The target is Helicobacter dephospho-CoA kinase, the enzyme that completes coenzyme A synthesis. Its site is mostly helical, with apolar patches among charged side chains and adjoining loops. The binder is a nanobody, numbered sequentially along its chain.

Target sequence: MNLKHAFVLTGGIGTGKSTVASLLSLHGYSVLDADKIAHELFEQHNTEIAQLFPEVATNNTITRQALAPLIFTNKSARTKLESLIHPKVRAKMLEQAQELEAHHQPYFLDIPLFFEIEGIKTYGISQVVLIYAPRELQITRLQTRDGLSLEQIEQRLNTQMDVEIKKSLSPFVLDNSKDLKHLQAEVDRLLAQIKGS

Starting nanobody: QVQLQESGGGLVQAGDSLRLSCTTSGSTDSIYRVGWFRQAPGEEREFGASITWDGITNYADSVKGRFTISRDNAKNTVYLQMNSLKAEDTAVYYCAAELALPLGYYGEFDYWGQGTQVTVSS

This is the structural model for those sequences.
Amino acid sequence: MNLKHAFVLTGGIGTGKSTVASLLSLHGYSVLDADKIAHELFEQHNTEIAQLFPEVATNNTITRQALAPLIFTNKSARTKLESLIHPKVRAKMLEQAQELEAHHQPYFLDIPLFFEIEGIKTYGISQVVLIYAPRELQITRLQTRDGLSLEQIEQRLNTQMDVEIKKSLSPFVLDNSKDLKHLQAEVDRLLAQIKGS
Amino acid sequence: QVQLQESGGGLVQAGDSLRLSCTTSGSTDSIYRVGWFRQAPGEEREFGASITWDGITNYADSVKGRFTISRDNAKNTVYLQMNSLKAEDTAVYYCAAELALPLGYYGEFDYWGQGTQVTVSS
């Protein structure tokens, strides 16, 4: 499948990816949301997930709330859930991308952990837009905006690829280390770059 | 998917108490954590307190000991009990929800209420 007009949006926790997704939508671009698809698939495949985790299921159903503590604390359980869900998310994302490809305009796939899941290989898309902020700013934003402790922040950051490594792997980098006006200018620069494609 | 509605704001005197309510609706069995935030005029929005679906609480230092967060799952409601209110507690108070099991990340509050004004007169 050749998705000439597909661009992946990715970043790290606290880099402001959701703001960029909103700005792109305001400019009229389609942004496909992997988290929204995962949520829908969890509901659609609820009975199958409940059968994988009977210890936290009730009457062959399972809530995300009931499953979350197990997934948080048990790597084997996390791998089992991801093995079921991630291929389905990818398939649905690519199906929707194929529909957008027919319009011959840029569109965006918002995929958290894109590099961590080897997304260039698994999705077959190398046009990656990294939403960048340095680690110190990620920490500050998560403390003040999201109310996380330093311990919680470090736990989350340590499960992710270093944002500087992501930067070296990304053909497009949007700097979100300054204010919103700067980020809007970064988005305008990106859009100018991709229109010549 | 999830809607949040704040209530209980108003004008009170310094030293008074006030209880805010955050009622959630929609896919409420997907909520991992509800948080209370506040934004004073001309300032950035700041975290106040949060509570997980299973009752674990967290408080900002500025409100610890004066504010208590609690929940009533039967009513899909999270409360913020604010005691010993000070003029600097004047702000718009927002509740927000973080969903369980996002791809890759915990700690993002993606769903927000419209806010309720709390004004503390000295």

All structures and changes in binding described here are computed, not measured. Each mutant alters the nanobody and is compared with the baseline, the best design so far.

## Mutant 1: R33P, L103I

R33 in CDR1 lies near the like-charged target R156. L103 in CDR3 packs against target A34, D35 and A38, and its backbone hydrogen-bonds to D35.

The pair is computed to be strongly unfavorable, and no reliable pose emerges. Proline may distort the backbone, but the two effects cannot be separated.

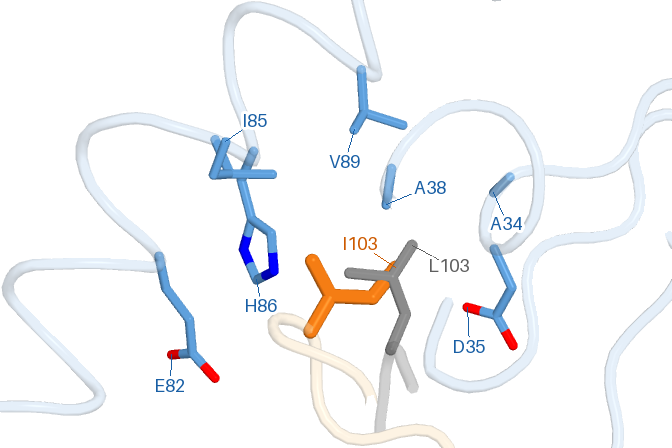
L103I near target A34, D35 and A38, with the old side chain gray, the new one orange and target residues blue. The close-ups each come from a single predicted structure, whose polar contacts are dashed; the text counts only contacts that most of the models share.

## Mutant 2: L103I, Y106D

L103I recurs, now with a mutation of Y106, which rests on target F72 and R156.

The predicted effect is neutral, so the baseline stays. I103 meets target A38, I85 and H86, while D106 only grazes I13 and L142. Both positions seem tolerant, which casts suspicion on R33P in mutant 1.

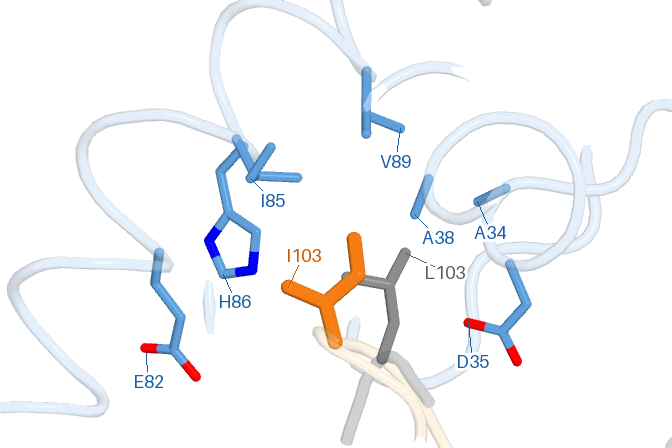
L103I beside target A38, I85 and H86.

## Mutant 3: A100Q, G107R

In CDR3, A100 packs on target R64 and hydrogen-bonds to it through the backbone. G107 brushes target R156.

The mutant is inferior by the score, with uncertain placement. Larger side chains may crowd the loop, and R107 could repel target R156.

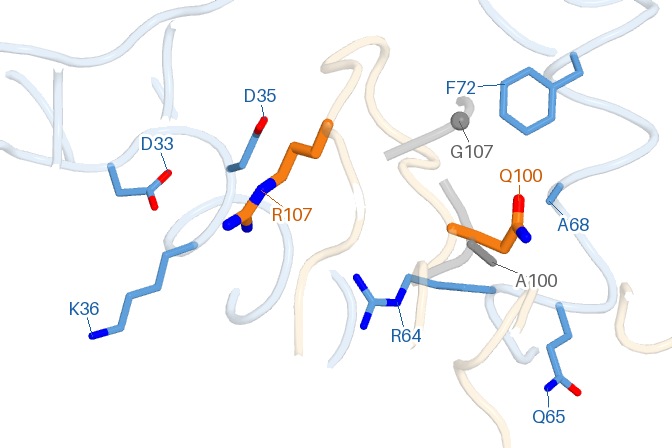
A100Q and G107R with target D35, R64, Q65 and F72.

## Mutant 4: L101W, F109Y

L101 lies against target R64, L67, A68 and I71, and F109 against target D146.

The predicted effect is negative, and the complex has no dependable structure. Tryptophan may be too bulky here, though the added hydroxyl at 109 could also matter.

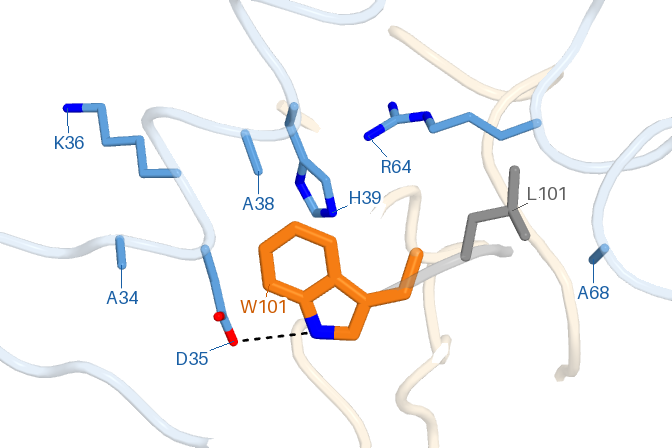
L101W near target D35, R64 and A68.

## Mutant 5: W53Y, L99E

W53 in CDR2 covers target Q65, A66 and P69. L99 in CDR3 makes only glancing contact with target R64.

This mutant is far superior by the score and becomes the baseline. E99 forms a salt bridge with target R64 and packs against H39. Y53 keeps Q65 and A66, while nanobody Y32 and D54 take up target P69. Nanobody R33 also moves clear of target R156. Charge pairing is a plausible reason for the gain, although neither mutation is tested alone.

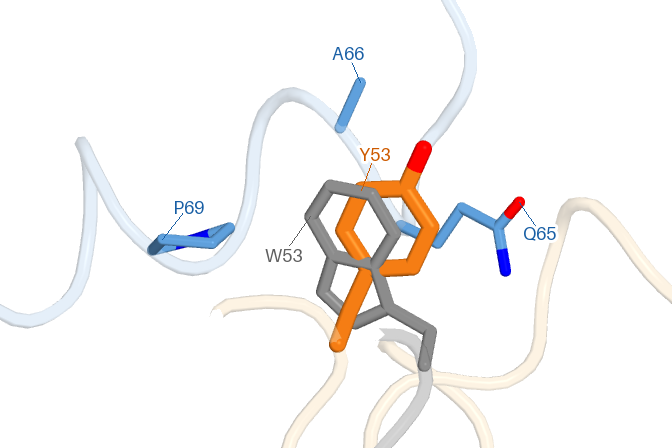
W53Y beside target Q65, A66 and P69.

## Mutant 6: S30R, Y53M

S30 in CDR1 skims target R64 and Q65, and Y53 packs on target Q65 and A66.

These mutations are computed to be unfavorable. R30 presses its positive charge against target R64, and M53 retains only Q65. Nanobody D29 loses its hold on target T63 and Q65. Repulsion and reduced packing could both contribute.

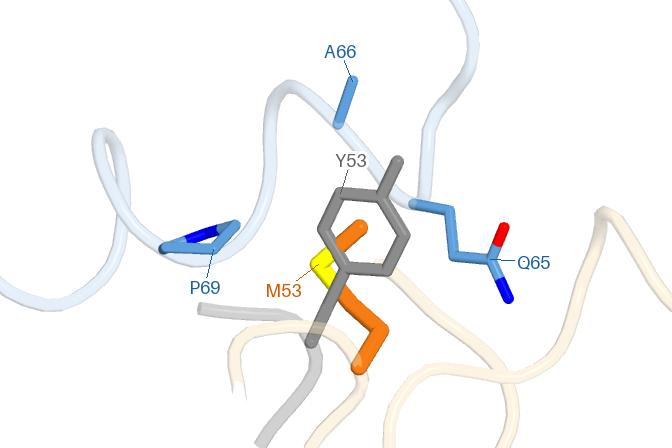
Y53M with target Q65, A66 and P69.

## Mutant 7: S30A, E108D

S30 sits lightly against target R64 and Q65, as E108 in CDR3 does against target G14 and D146.

By the score, the result is inferior. A30 keeps the same faint contacts, but D108 lies near the acidic target D146. The shorter side chain may be less able to steer its charge away.

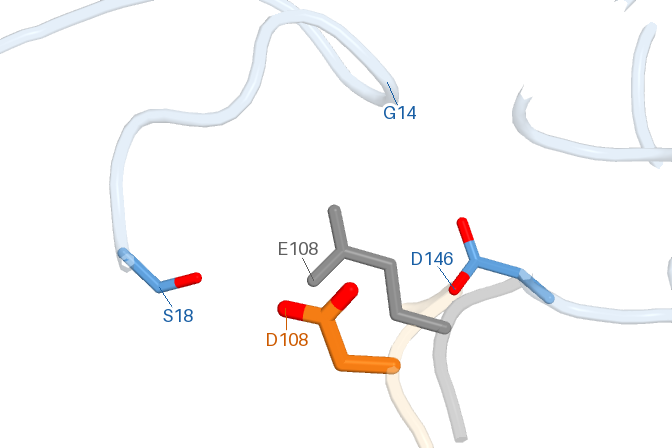
E108D among target G14, S18 and D146.

## Mutant 8: Y32H, A100L, G104A

Y32 in CDR1 spans target A68, P69 and F72. A100 holds target R64, and the G104 backbone hydrogen-bonds to target D35.

The predicted effect is strongly negative. H32 keeps only F72. L100 packs on target R64, A68 and F72, and A104 on P112, but both backbone hydrogen bonds disappear. Added bulk apparently fails to repay the lost bonds and aromatic packing.

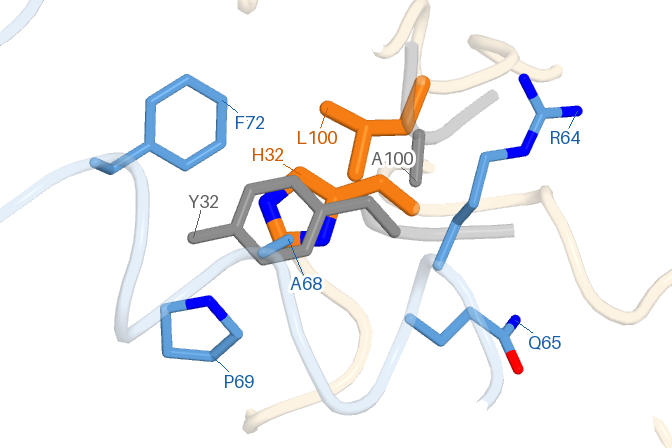
A100L and Y32H with target R64, A68, P69 and F72.

## Mutant 9: R33Q, L103Y

In this baseline, R33 hydrogen-bonds to the backbone of target D146, and L103 nestles against target A34, A38, H86 and V89.

The combination is computed to be unfavorable. Q33 makes no lasting contact, whereas Y103 keeps leucine's partners and adds target D35 and P112. Losing the arginine bond may outweigh the broader packing.

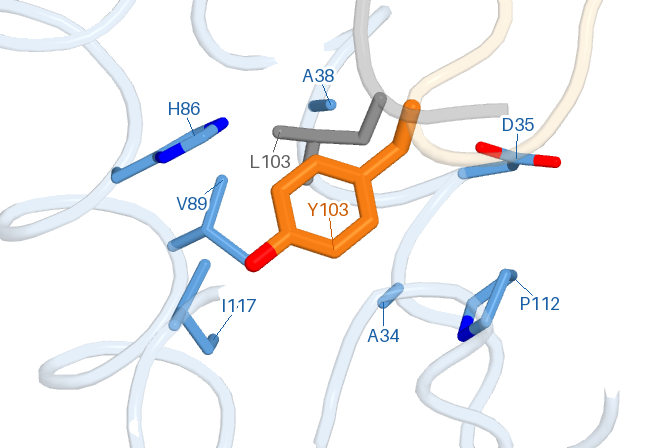
L103Y among target A34, D35, A38, H86, V89 and P112.

## Mutant 10: R33K, Y105F, F109G

R33 bonds to the target D146 backbone, and F109 leans on the same residue. Y105 hydrogen-bonds to the target G11 backbone and packs on G12, I13, K17, P112 and L113.

The mutant is far inferior by the score, and its pose is unresolved. It gives up a guanidinium group, a hydroxyl and an aromatic ring, any of which could matter.

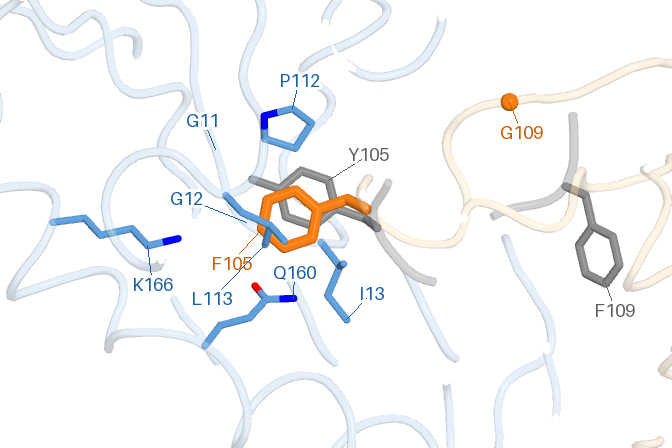
Y105F and F109G with target G11, I13, P112 and L113.

## Mutant 11: P102V, Y106R

P102 in CDR3 just reaches target A38, H39 and R64. Y106 rests on target F72.

The predicted effect is positive, and both mutations enter the baseline. V102 packs against target A38, H39, F42, R64 and I85, while R106 merely brushes I13 and D35. Nanobody E108 gains a hydrogen bond to target S18. Valine filling a largely apolar recess is the likelier, though unproven, cause.

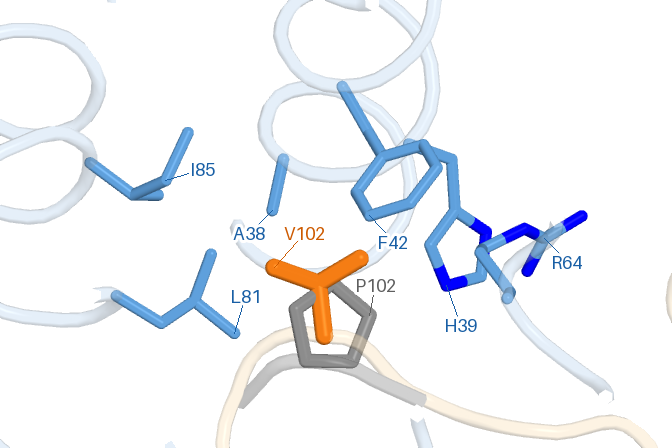
P102V beside target A38, H39, F42, R64 and I85.

## Mutant 12: Y32N, R33Y

Y32 covers target A68, P69 and F72. R33 now bonds to the backbones of target D146 and G147 and lies along L148.

The change is computed to be highly unfavorable, with no trustworthy pose. Asparagine probably covers the apolar patch poorly, and tyrosine is unlikely to reproduce arginine's hydrogen bonds.

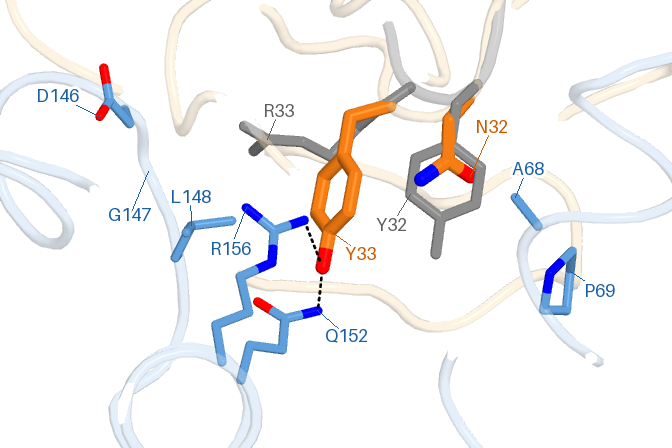
R33Y and Y32N with target A68, P69, D146, G147 and L148.

## Mutant 13: Y32H, Y53L

Y32 packs on target A68, P69 and F72, and Y53 on the neighboring Q65 and A66.

The score marks this mutant as much inferior, and its placement is uncertain. Together with mutants 6, 8 and 12, it suggests that tyrosine suits both positions along this helix.

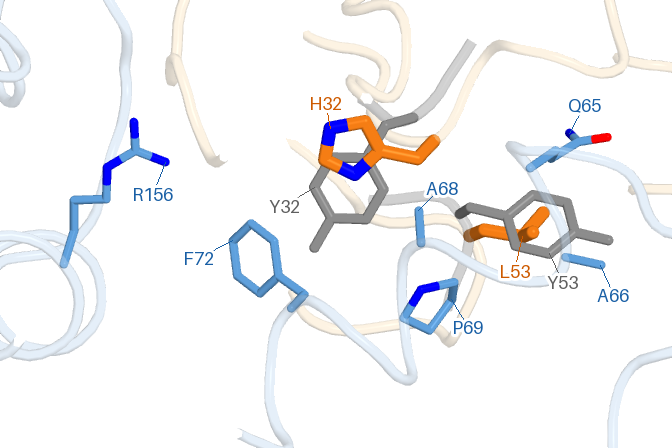
Y32H and Y53L along target Q65, A66, P69 and F72.

## Mutant 14: D29N, I31E, A100L

D29 touches target T63, and the backbones of D29 and I31 hydrogen-bond to target Q65. A100 holds target R64.

A large negative effect is predicted, without a credible pose. Backbone bonds depend on loop shape, which these side chains may disturb, but the individual cause is unclear.

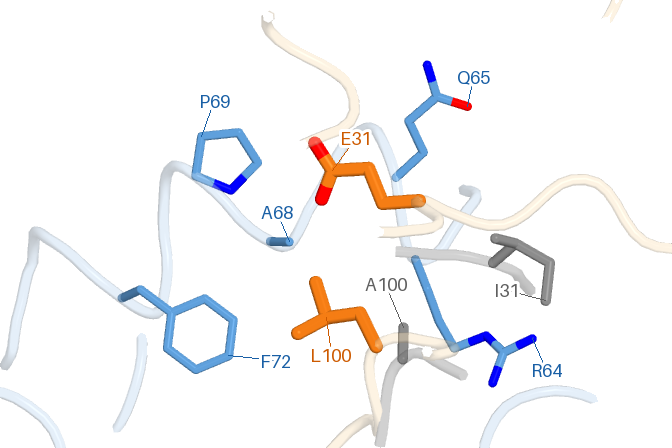
A100L and I31E near target R64, Q65 and A68.

## Mutant 15: V102I, R106F, D110A

V102 packs on target A38, H39, F42, R64 and I85. R106 grazes target I13 and D35, and D110 has no persistent contact.

The mutant is superior by the score and becomes the baseline. I102 loses I85 but adds a backbone hydrogen bond to target H39. F106 packs on target F72 and R156, and nanobody E98 gains a salt bridge to R156. Replacing arginine with a ring plausibly suits this basic neighborhood. A110 stays off the target, so contacts do not explain its role.

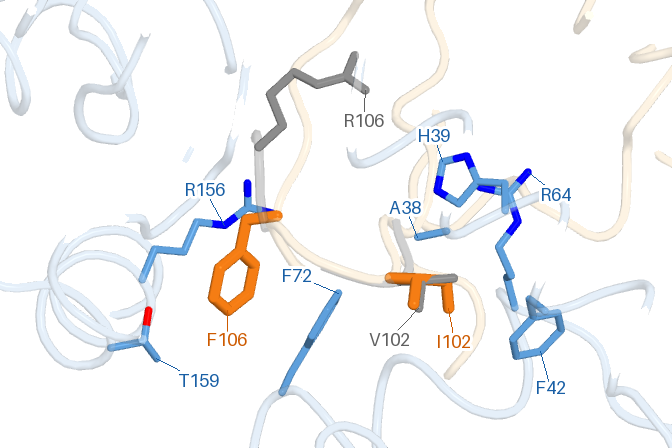
V102I and R106F with target H39, F42, F72 and R156.

## What the predictions favor

Mutant 15 is the best design overall, carrying W53Y, L99E, P102I, Y106F and D110A. It is far superior to the start by the score, and its interface is modelled with confidence.

Final nanobody: QVQLQESGGGLVQAGDSLRLSCTTSGSTDSIYRVGWFRQAPGEEREFGASITYDGITNYADSVKGRFTISRDNAKNTVYLQMNSLKAEDTAVYYCAAEEALILGYFGEFAYWGQGTQVTVSS

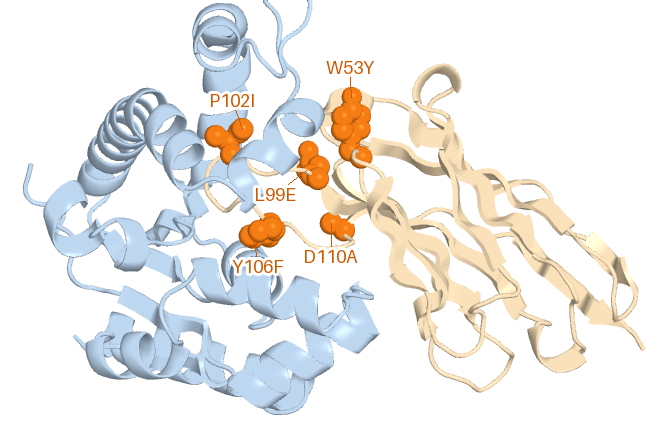
The final complex, with the target pale blue, the nanobody pale orange and side chains that differ from the start as orange spheres.

The predictions favor a CDR3 that combines charge pairing with apolar packing. Nanobody E99 and E98 pair with target R64 and R156. A branched apolar residue at 102 fits beside target H39 and F42, and L103 lies against A34 and A38. Nanobody Y105 and F106 flank target F72, although 106 tolerates varied chemistry, and F109 rests on target D146.

Outside CDR3, the models favor tyrosines at 32 and 53 along the target helix from Q65 to F72, and arginine at 33 for the target D146 backbone. Backbone hydrogen bonds from CDR1 to target Q65 and from A100 to target R64 complete the core.

The changes to avoid, with the caveat that all come from combined mutations, are replacing Y32 or R33, enlarging A100 or L101, stripping the ring from 53 or 109, and bringing like charges toward target R64 or D146.